Researcher: The target is a DUF211 domain-containing protein from Thermoprotei. Its site sets hydrophobic side chains beside a cluster of aspartates, so a nanobody has to cover nonpolar surface while accommodating negative charge.

The target sequence is: MKVAVVRVVFDVLKPRELDSTDLARSLCELNGVSLVNIVVREVDVRTETIRLIVEGADVDIDDVLDKLDEMGCAVRSIDSVTAKRQGEQQ

The starting nanobody is: QWQLVESGGGLVQAGGSLRLSCTASGFTFSNYVMGWYRQTAGNEREWVAFILPRGIPAYADSVKGRFTISRDNAKNTVYLQMNSLKPEDTAVYYCAAAERADDIVVGSAETYWGQGTPVTVSS

Predicted structure:
Amino acid sequence: MKVAVVRVVFDVLKPRELDSTDLARSLCELNGVSLVNIVVREVDVRTETIRLIVEGADVDIDDVLDKLDEMGCAVRSIDSVTAKRQGEQQ
Amino acid sequence: QWQLVESGGGLVQAGGSLRLSCTASGFTFSNYVMGWYRQTAGNEREWVAFILPRGIPAYADSVKGRFTISRDNAKNTVYLQMNSLKPEDTAVYYCAAAERADDIVVGSAETYWGQGTPVTVSS
């Protein structure tokens, strides 16, 4: 049986000038991602703290981390990781 | 040749604490995601926690708030501080290492494994 990550929740510090919809669209372009949800928790002068939920059939945590870094975001914590055991693949 | 050596397992009463250690050699420890798995009798191994090279941890829901993973890159060692232990935490605990966090969570072929250290939590 093969395990895949299907949901990850991040606490993220996002630049204020980065639009949340642009971030969500960019993350949805990643292979294995089918849904992105962003909730703004706190707004500061230069940044926003967001709760970022990434879901899909096979989410690559490292691809998400790389995209966030590329877009100027800092991950403060990984609050939840959900993995699912599926039928074995060769 | 790489090596992962776990220590710190043992017998403890419910509500107690244990600290597991895993010392690594044979790869550049500071570049690797380190993690812990556990296996109960009759079940498959389950992921417990990982910690990124930069020190950001992640936890399975069953241990969140009770367990703390940490790393000391100078000593090539990862730790699992286990508090408020329950009989359900009884398992063999395995150290794991991989270049990617996804590999740790899925238990891929690229994951390095230790030999395991048994933990028993009595009621």

Modeller: Every structure and outcome here is computed, and none is measured in an experiment. Numbering runs sequentially along each chain, without an antibody scheme. Each step is compared with the incumbent, the best design so far.

Researcher: We begin with Y59L/R100Y. In the binder, CDR2's Y59 grazes target V81, while CDR3's R100 forms salt bridges with target D60, D62 and D63.

Modeller: The pair is predicted to be deleterious. L59 only brushes target I78, and Y100 target D62. Losing the positive charge beside the aspartates is the likely cost, though neither substitution is isolated.

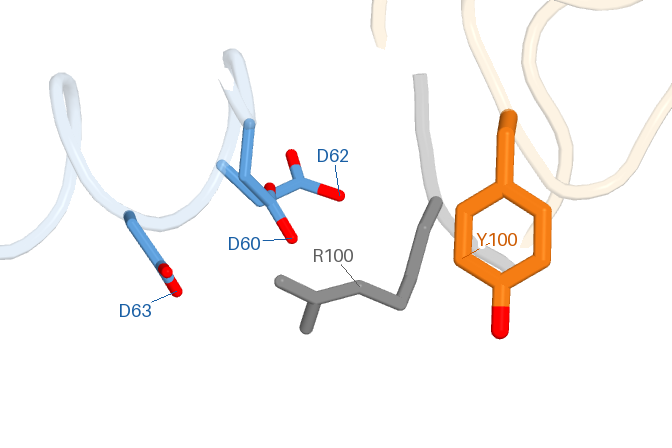
R100Y beside target D60, D62 and D63, with the old side chain gray, the new one orange and target residues blue. Only one of the repeated predictions is pictured each time, with dashes for its possible hydrogen bonds; the text follows the consensus of the predictions, so the two can differ.

Researcher: What about F50M/V106W? F50 in CDR2 rests against target I61 and I78, and V106 in CDR3 against target V3.

Modeller: That is predicted to be strongly deleterious. No reliable binding arrangement emerges, so contacts cannot tell us whether the lost phenyl ring or the added bulk is responsible.

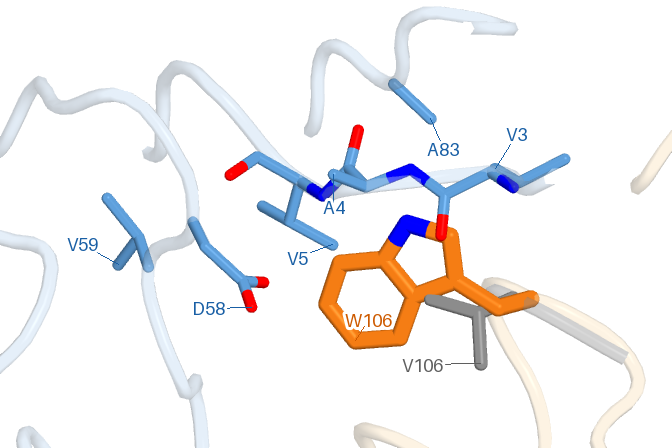
V106W, laid onto the incumbent's pose, near target V3, A4, V5 and D58.

Researcher: And L52I alone? This CDR2 leucine lies against target L65, in a helix.

Modeller: It is predicted to be neutral, and the incumbent stays. I52 has less contact with target L65, but binder P57 gains a backbone hydrogen bond to target I78. Gains and losses across the interface may cancel.

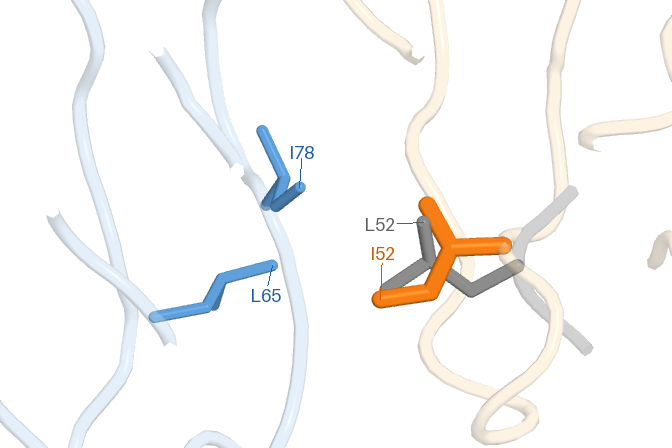
L52I beside target L65 and I78.

Researcher: P57F/V106M changes a CDR2 proline that skims target I78 and the valine against target V3.

Modeller: This step is predicted to be deleterious. Both new side chains make only glancing contact, and binder L52 leaves target L65. The extra bulk apparently buys no packing.

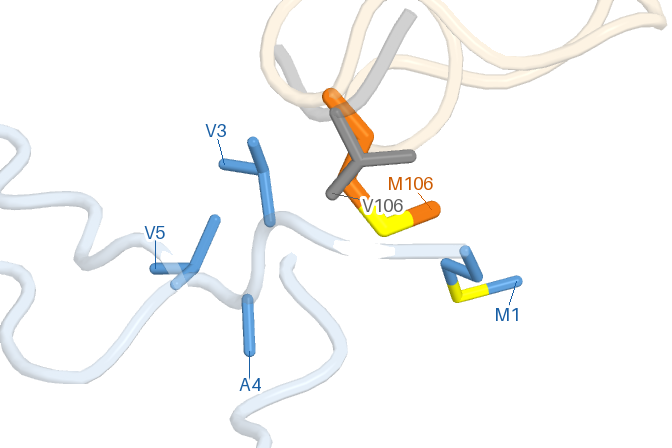
V106M near target M1, V3, A4 and V5.

Researcher: How does R100H/A101S/D102H/V105M fare in CDR3? R100 pairs with the aspartates, A101 touches target I61, and V105 meets target V5 and V81. D102 sits near the like charges of target D58 and D60, its backbone bonding to target D62.

Modeller: Together they are predicted to be deleterious. The binder shifts: H100 has no stable partner, S101 and M105 touch only lightly, and H102 moves onto target V3. Losing the salt bridges may outweigh any relief from repulsion.

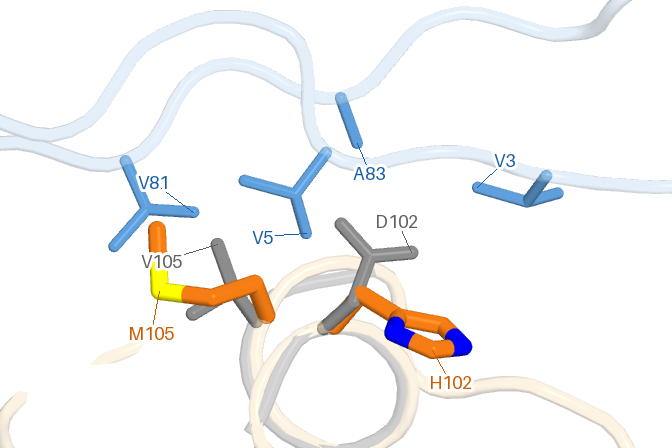
D102H/V105M near target V3, V5, V81 and A83, with the old binder laid onto the new pose.

Researcher: A58N replaces a CDR2 alanine that sits against I78, on a target strand.

Modeller: By itself, it is predicted to be strongly deleterious, and the binder can no longer be placed with confidence. Burying a polar amide against isoleucine could be costly, but there are no contacts to confirm that.

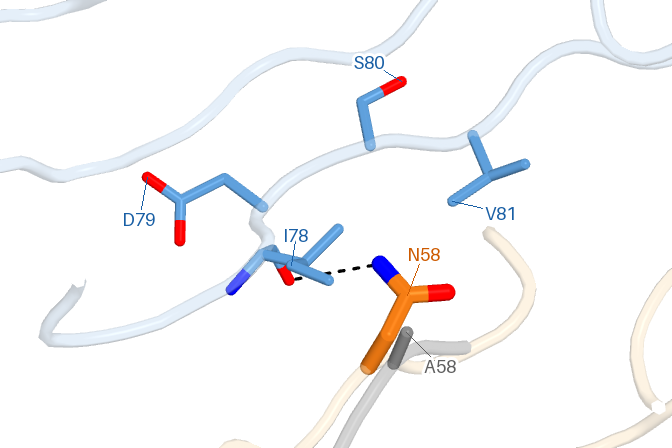
A58N near target I78, D79, S80 and V81.

Researcher: Consider I56V/A58L/R100N/D102I. In CDR2, I56 covers target V75, S77 and I78, and A58 also meets I78. Binder R100 and D102 face the aspartates.

Modeller: The combination is predicted to be strongly deleterious and yields no dependable pose. Disturbing the strand packing and the salt bridges at once may leave too little to anchor the binder.

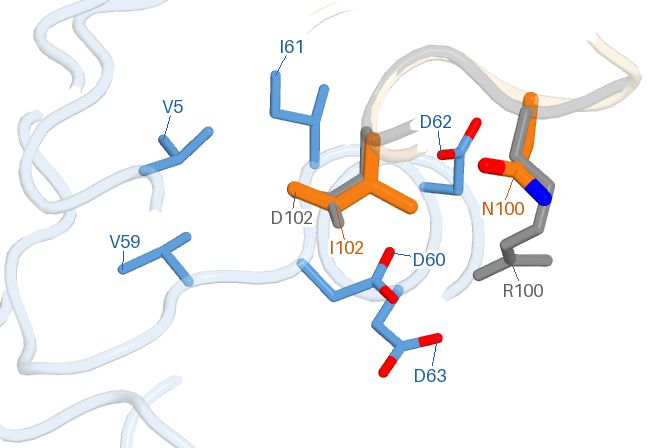
R100N/D102I, laid onto the incumbent's pose, near target D60, I61, D62 and D63.

Researcher: What happens with L52W/A58S, where the old residues touch target L65 and I78, respectively?

Modeller: It is predicted to be deleterious. W52 reaches target I61 and I78, and S58 hydrogen-bonds to the I78 backbone. However, the pose moves, separating binder E44, W47 and F50 from target R85, V81 and I61, respectively. The new contacts seem not to repay those losses.

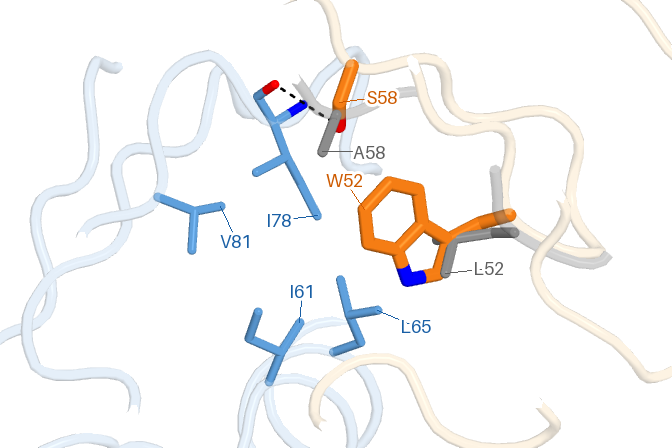
L52W/A58S with target I61, L65, I78 and V81.

Researcher: I56L/V106Y alters the isoleucine over target V75, S77 and I78, and the valine on target V3.

Modeller: These substitutions are predicted to be deleterious. L56 keeps the same partners, while Y106 adds packing with target A4 and V5 and a hydrogen bond to target D58. Binder L52 loses target L65, but the contacts do not clearly explain the result.

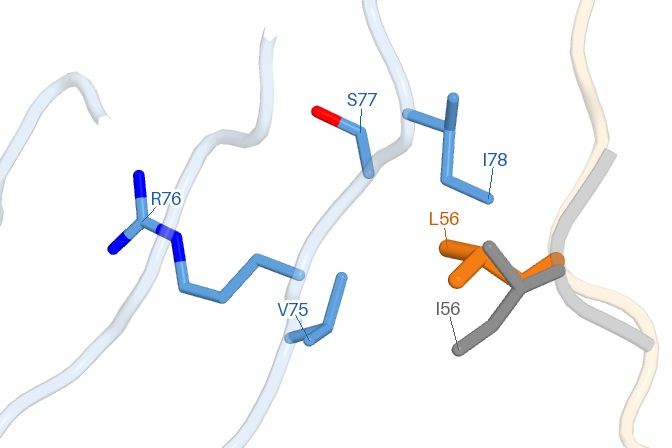
I56L beside target V75, R76, S77 and I78.

Researcher: And P53S/R100S/D102I/V106G? CDR2's P53 has no stable target contact, R100 and D102 face the aspartates, and V106 meets target V3.

Modeller: This set is predicted to be deleterious. In a shifted pose, neither serine engages the target, I102 lies on target V3, A4 and V5, and G106 hardly reaches V3. The missing arginine is again a plausible contributor.

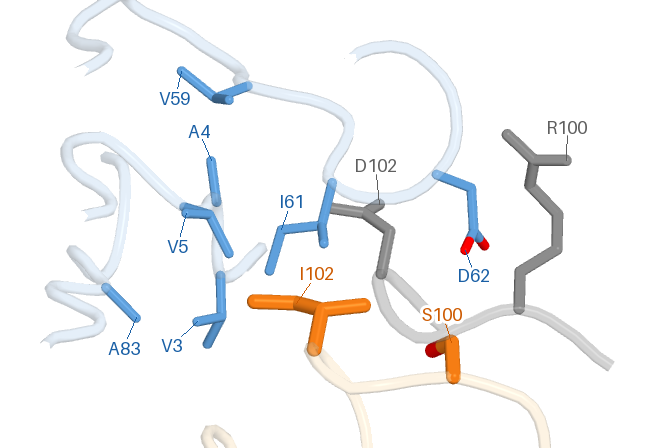
R100S/D102I with target V3, A4, V5, I61 and D62.

Researcher: A58W/D102R enlarges the alanine on target I78 and reverses the binder's charge near target D58 and D60.

Modeller: The step is predicted to be deleterious. R102 forms salt bridges with those aspartates and W58 covers target I78 and V81, but binder F50 and L52 lose their packing. Tryptophan may crowd its neighbours away, masking any benefit of the arginine.

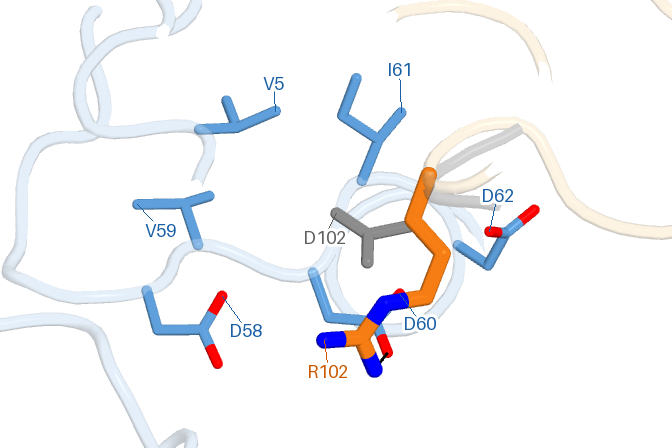
D102R near target D58, D60 and D62.

Researcher: What of I104L/V106T in CDR3? I104 has no lasting target contact, and V106 rests on target V3.

Modeller: The pair is predicted to be beneficial and enters the incumbent. L104 still has no steady partner, T106 keeps target V3, and binder V105 loosens from target V5. Threonine may suit a partly exposed position by combining valine's shape with a hydroxyl, but the contacts neither explain the gain nor assign it.

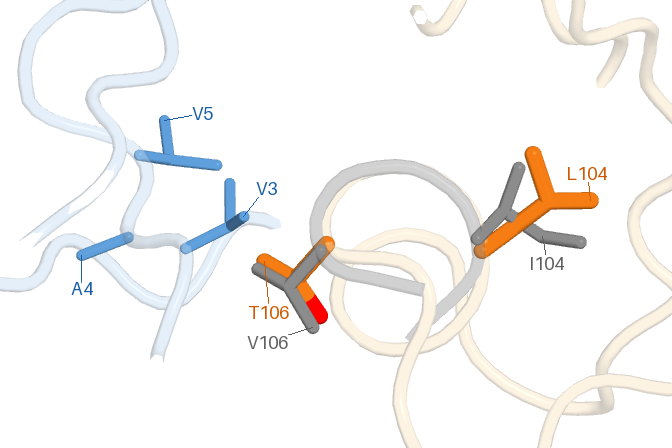
I104L/V106T with target V3, A4 and V5.

Researcher: On that background comes D102L/V105A. D102 still lies against target D60 and near target D58, while V105 lightly touches target V3, V5, I61 and V81.

Modeller: The effect is predicted to be strongly deleterious. L102 settles on target V3, A4 and V5, A105 disengages, and the pose shifts, parting binder R100 from target D62. Leucine may draw the loop toward nonpolar surface that the smaller alanine leaves open.

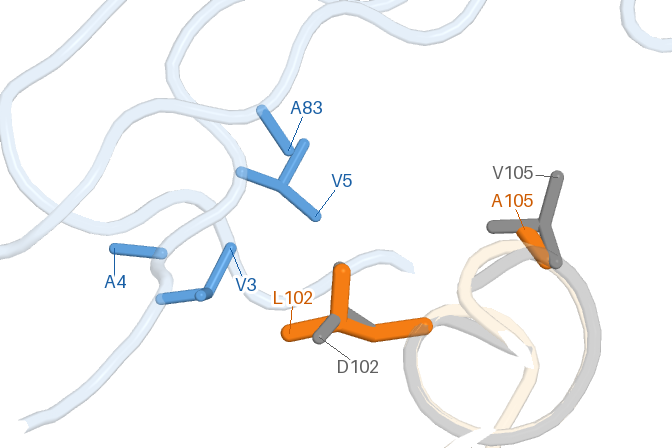
D102L/V105A near target V3, A4, V5 and A83, with the old binder laid onto the new pose.

Researcher: What does D102Y do alone, replacing that same aspartate near target D58 and D60?

Modeller: It is predicted to be beneficial and is carried forward. Y102 lies against both aspartates, hydrogen-bonds to target D58 and keeps the backbone bond to target D62. Replacing repulsion with a hydrogen bond probably helps, even though binder R100 loses its salt bridge to D62.

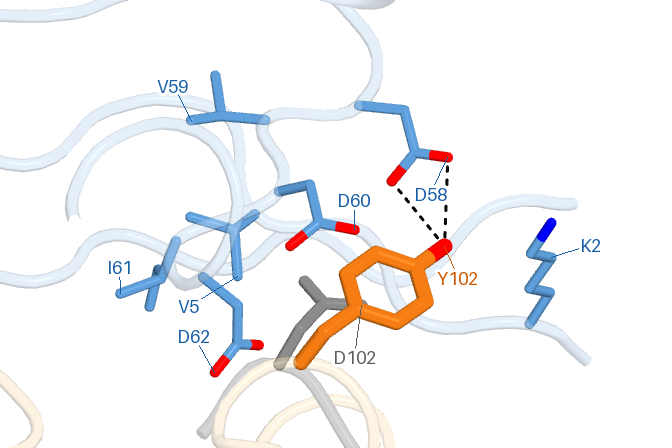
D102Y beside target D58, D60 and D62.

Researcher: Y102V/T106R exchanges that tyrosine on target D58 and D60, along with the threonine on target V3.

Modeller: This is predicted to be strongly deleterious. R106 forms a salt bridge with target D58 but gives up V3. V102 retains target D60 and D62 but not D58, and binder A101 loses target I61. The new charge pair apparently cannot replace the lost packing and hydrogen bond.

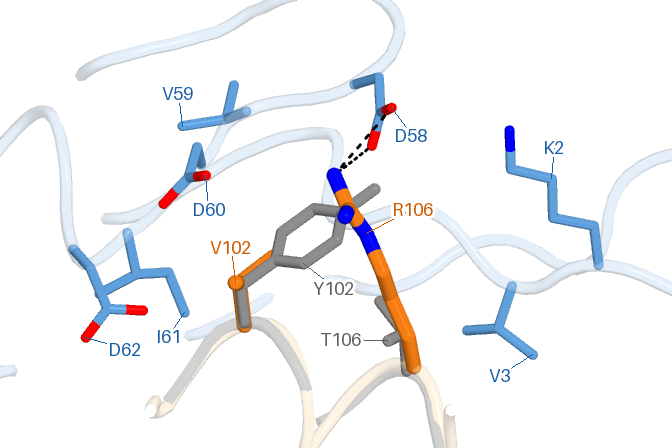
Y102V/T106R near target V3, D58, D60 and D62.

Researcher: How about S30K/A58G/Y102N/A109D? S30 in CDR1 and A109 in CDR3 have no steady target partners. A58 meets target I78, and Y102 target D58 and D60.

Modeller: The set is predicted to be beneficial and gives a new incumbent. N102 hydrogen-bonds to the backbone of target V59 and I61. G58 only grazes target I78, but binder P57 and Y59 now bond backbone to backbone with it, suggesting that glycine lets the strands approach. K30 and D109 make no stable contact, and no single substitution can take the credit.

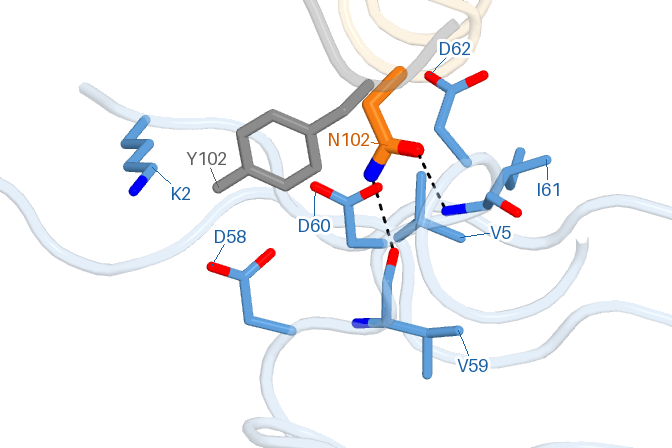
Y102N beside target D58, V59, D60 and I61.

Researcher: And P53S by itself, at the CDR2 proline with no consistent target contact?

Modeller: Here it is predicted to be beneficial, so it is kept. S53 has no steady partner either, while framework K64 trades a salt bridge with target D79 for a hydrogen bond to its backbone. Removing proline may relax the loop, though the contacts give no direct explanation.

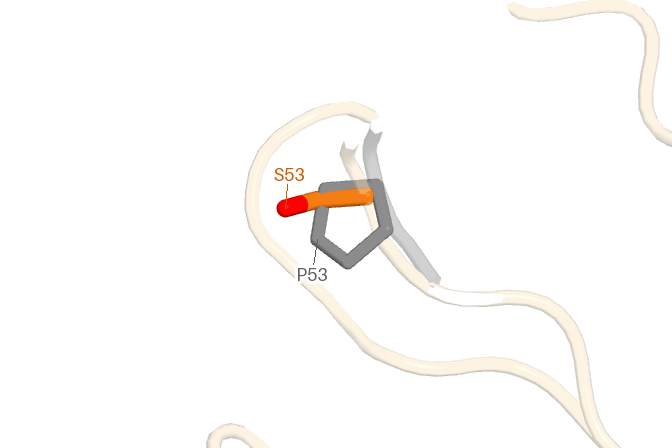
P53S, with no target residue close enough to be drawn.

Researcher: I56A/P57L changes the isoleucine on target V75 and S77, and the proline that touches target S77 and bonds to the I78 backbone.

Modeller: That pair is predicted to be strongly deleterious. L57 preserves the backbone bond, but packing with target S77 goes, A56 scarcely reaches target V75, and framework W47 leaves target V81. Strand pairing seems to need side-chain packing around it.

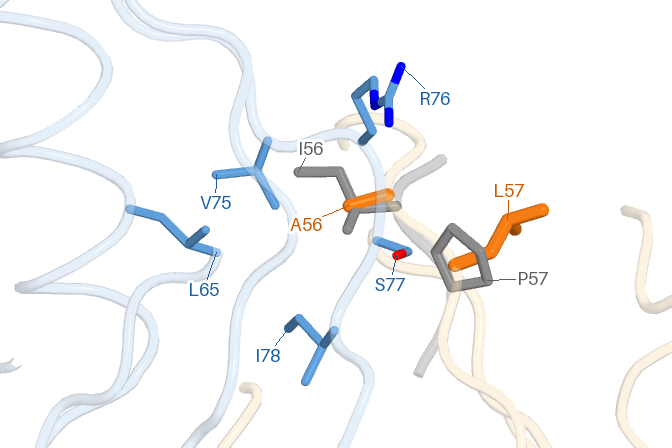
I56A/P57L near target L65, V75, S77 and I78.

Researcher: Which design comes out best overall?

Modeller: The incumbent carrying S30K/P53S/A58G/D102N/I104L/V106T/A109D relative to the start. Together these substitutions are predicted to be strongly beneficial, and the interface is modelled with confidence.

Its sequence is: QWQLVESGGGLVQAGGSLRLSCTASGFTFKNYVMGWYRQTAGNEREWVAFILSRGIPGYADSVKGRFTISRDNAKNTVYLQMNSLKPEDTAVYYCAAAERANDLVTGSDETYWGQGTPVTVSS

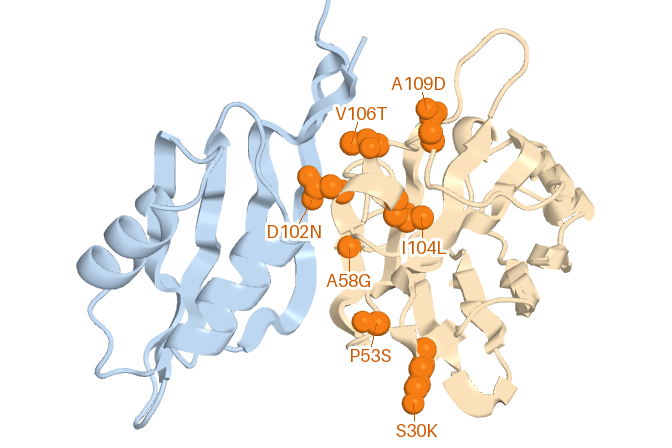
The final complex, with the target pale blue, the binder pale orange and side chains that differ from the start as orange spheres.

Researcher: What does this target want from a binder, then?

Modeller: At the acidic patch, the predictions favor binder R100 against target D60, D62 and D63, with A101 on target I61. At binder position 102 they favor an uncharged hydrogen-bond donor, tyrosine or, in combination, asparagine. Nearby, the compact binder residues V105 and T106 cover target V81 and V3.

Along the strand, they favor backbone pairing of binder P57 and Y59 with target I78, with glycine between them. Hydrophobic binder side chains surround that pairing: W47 on target V81, F50 on target I61 and I78, and I56 on target V75 and S77. Binder R54 and K64 add polar contacts to target D66 and D79.

The predictions disfavor asparagine at binder position 58. They also disfavor designs that remove R100, shrink I56, or put bulky residues at binder positions 58 or 106, although those lessons come from combined substitutions and are less certain individually.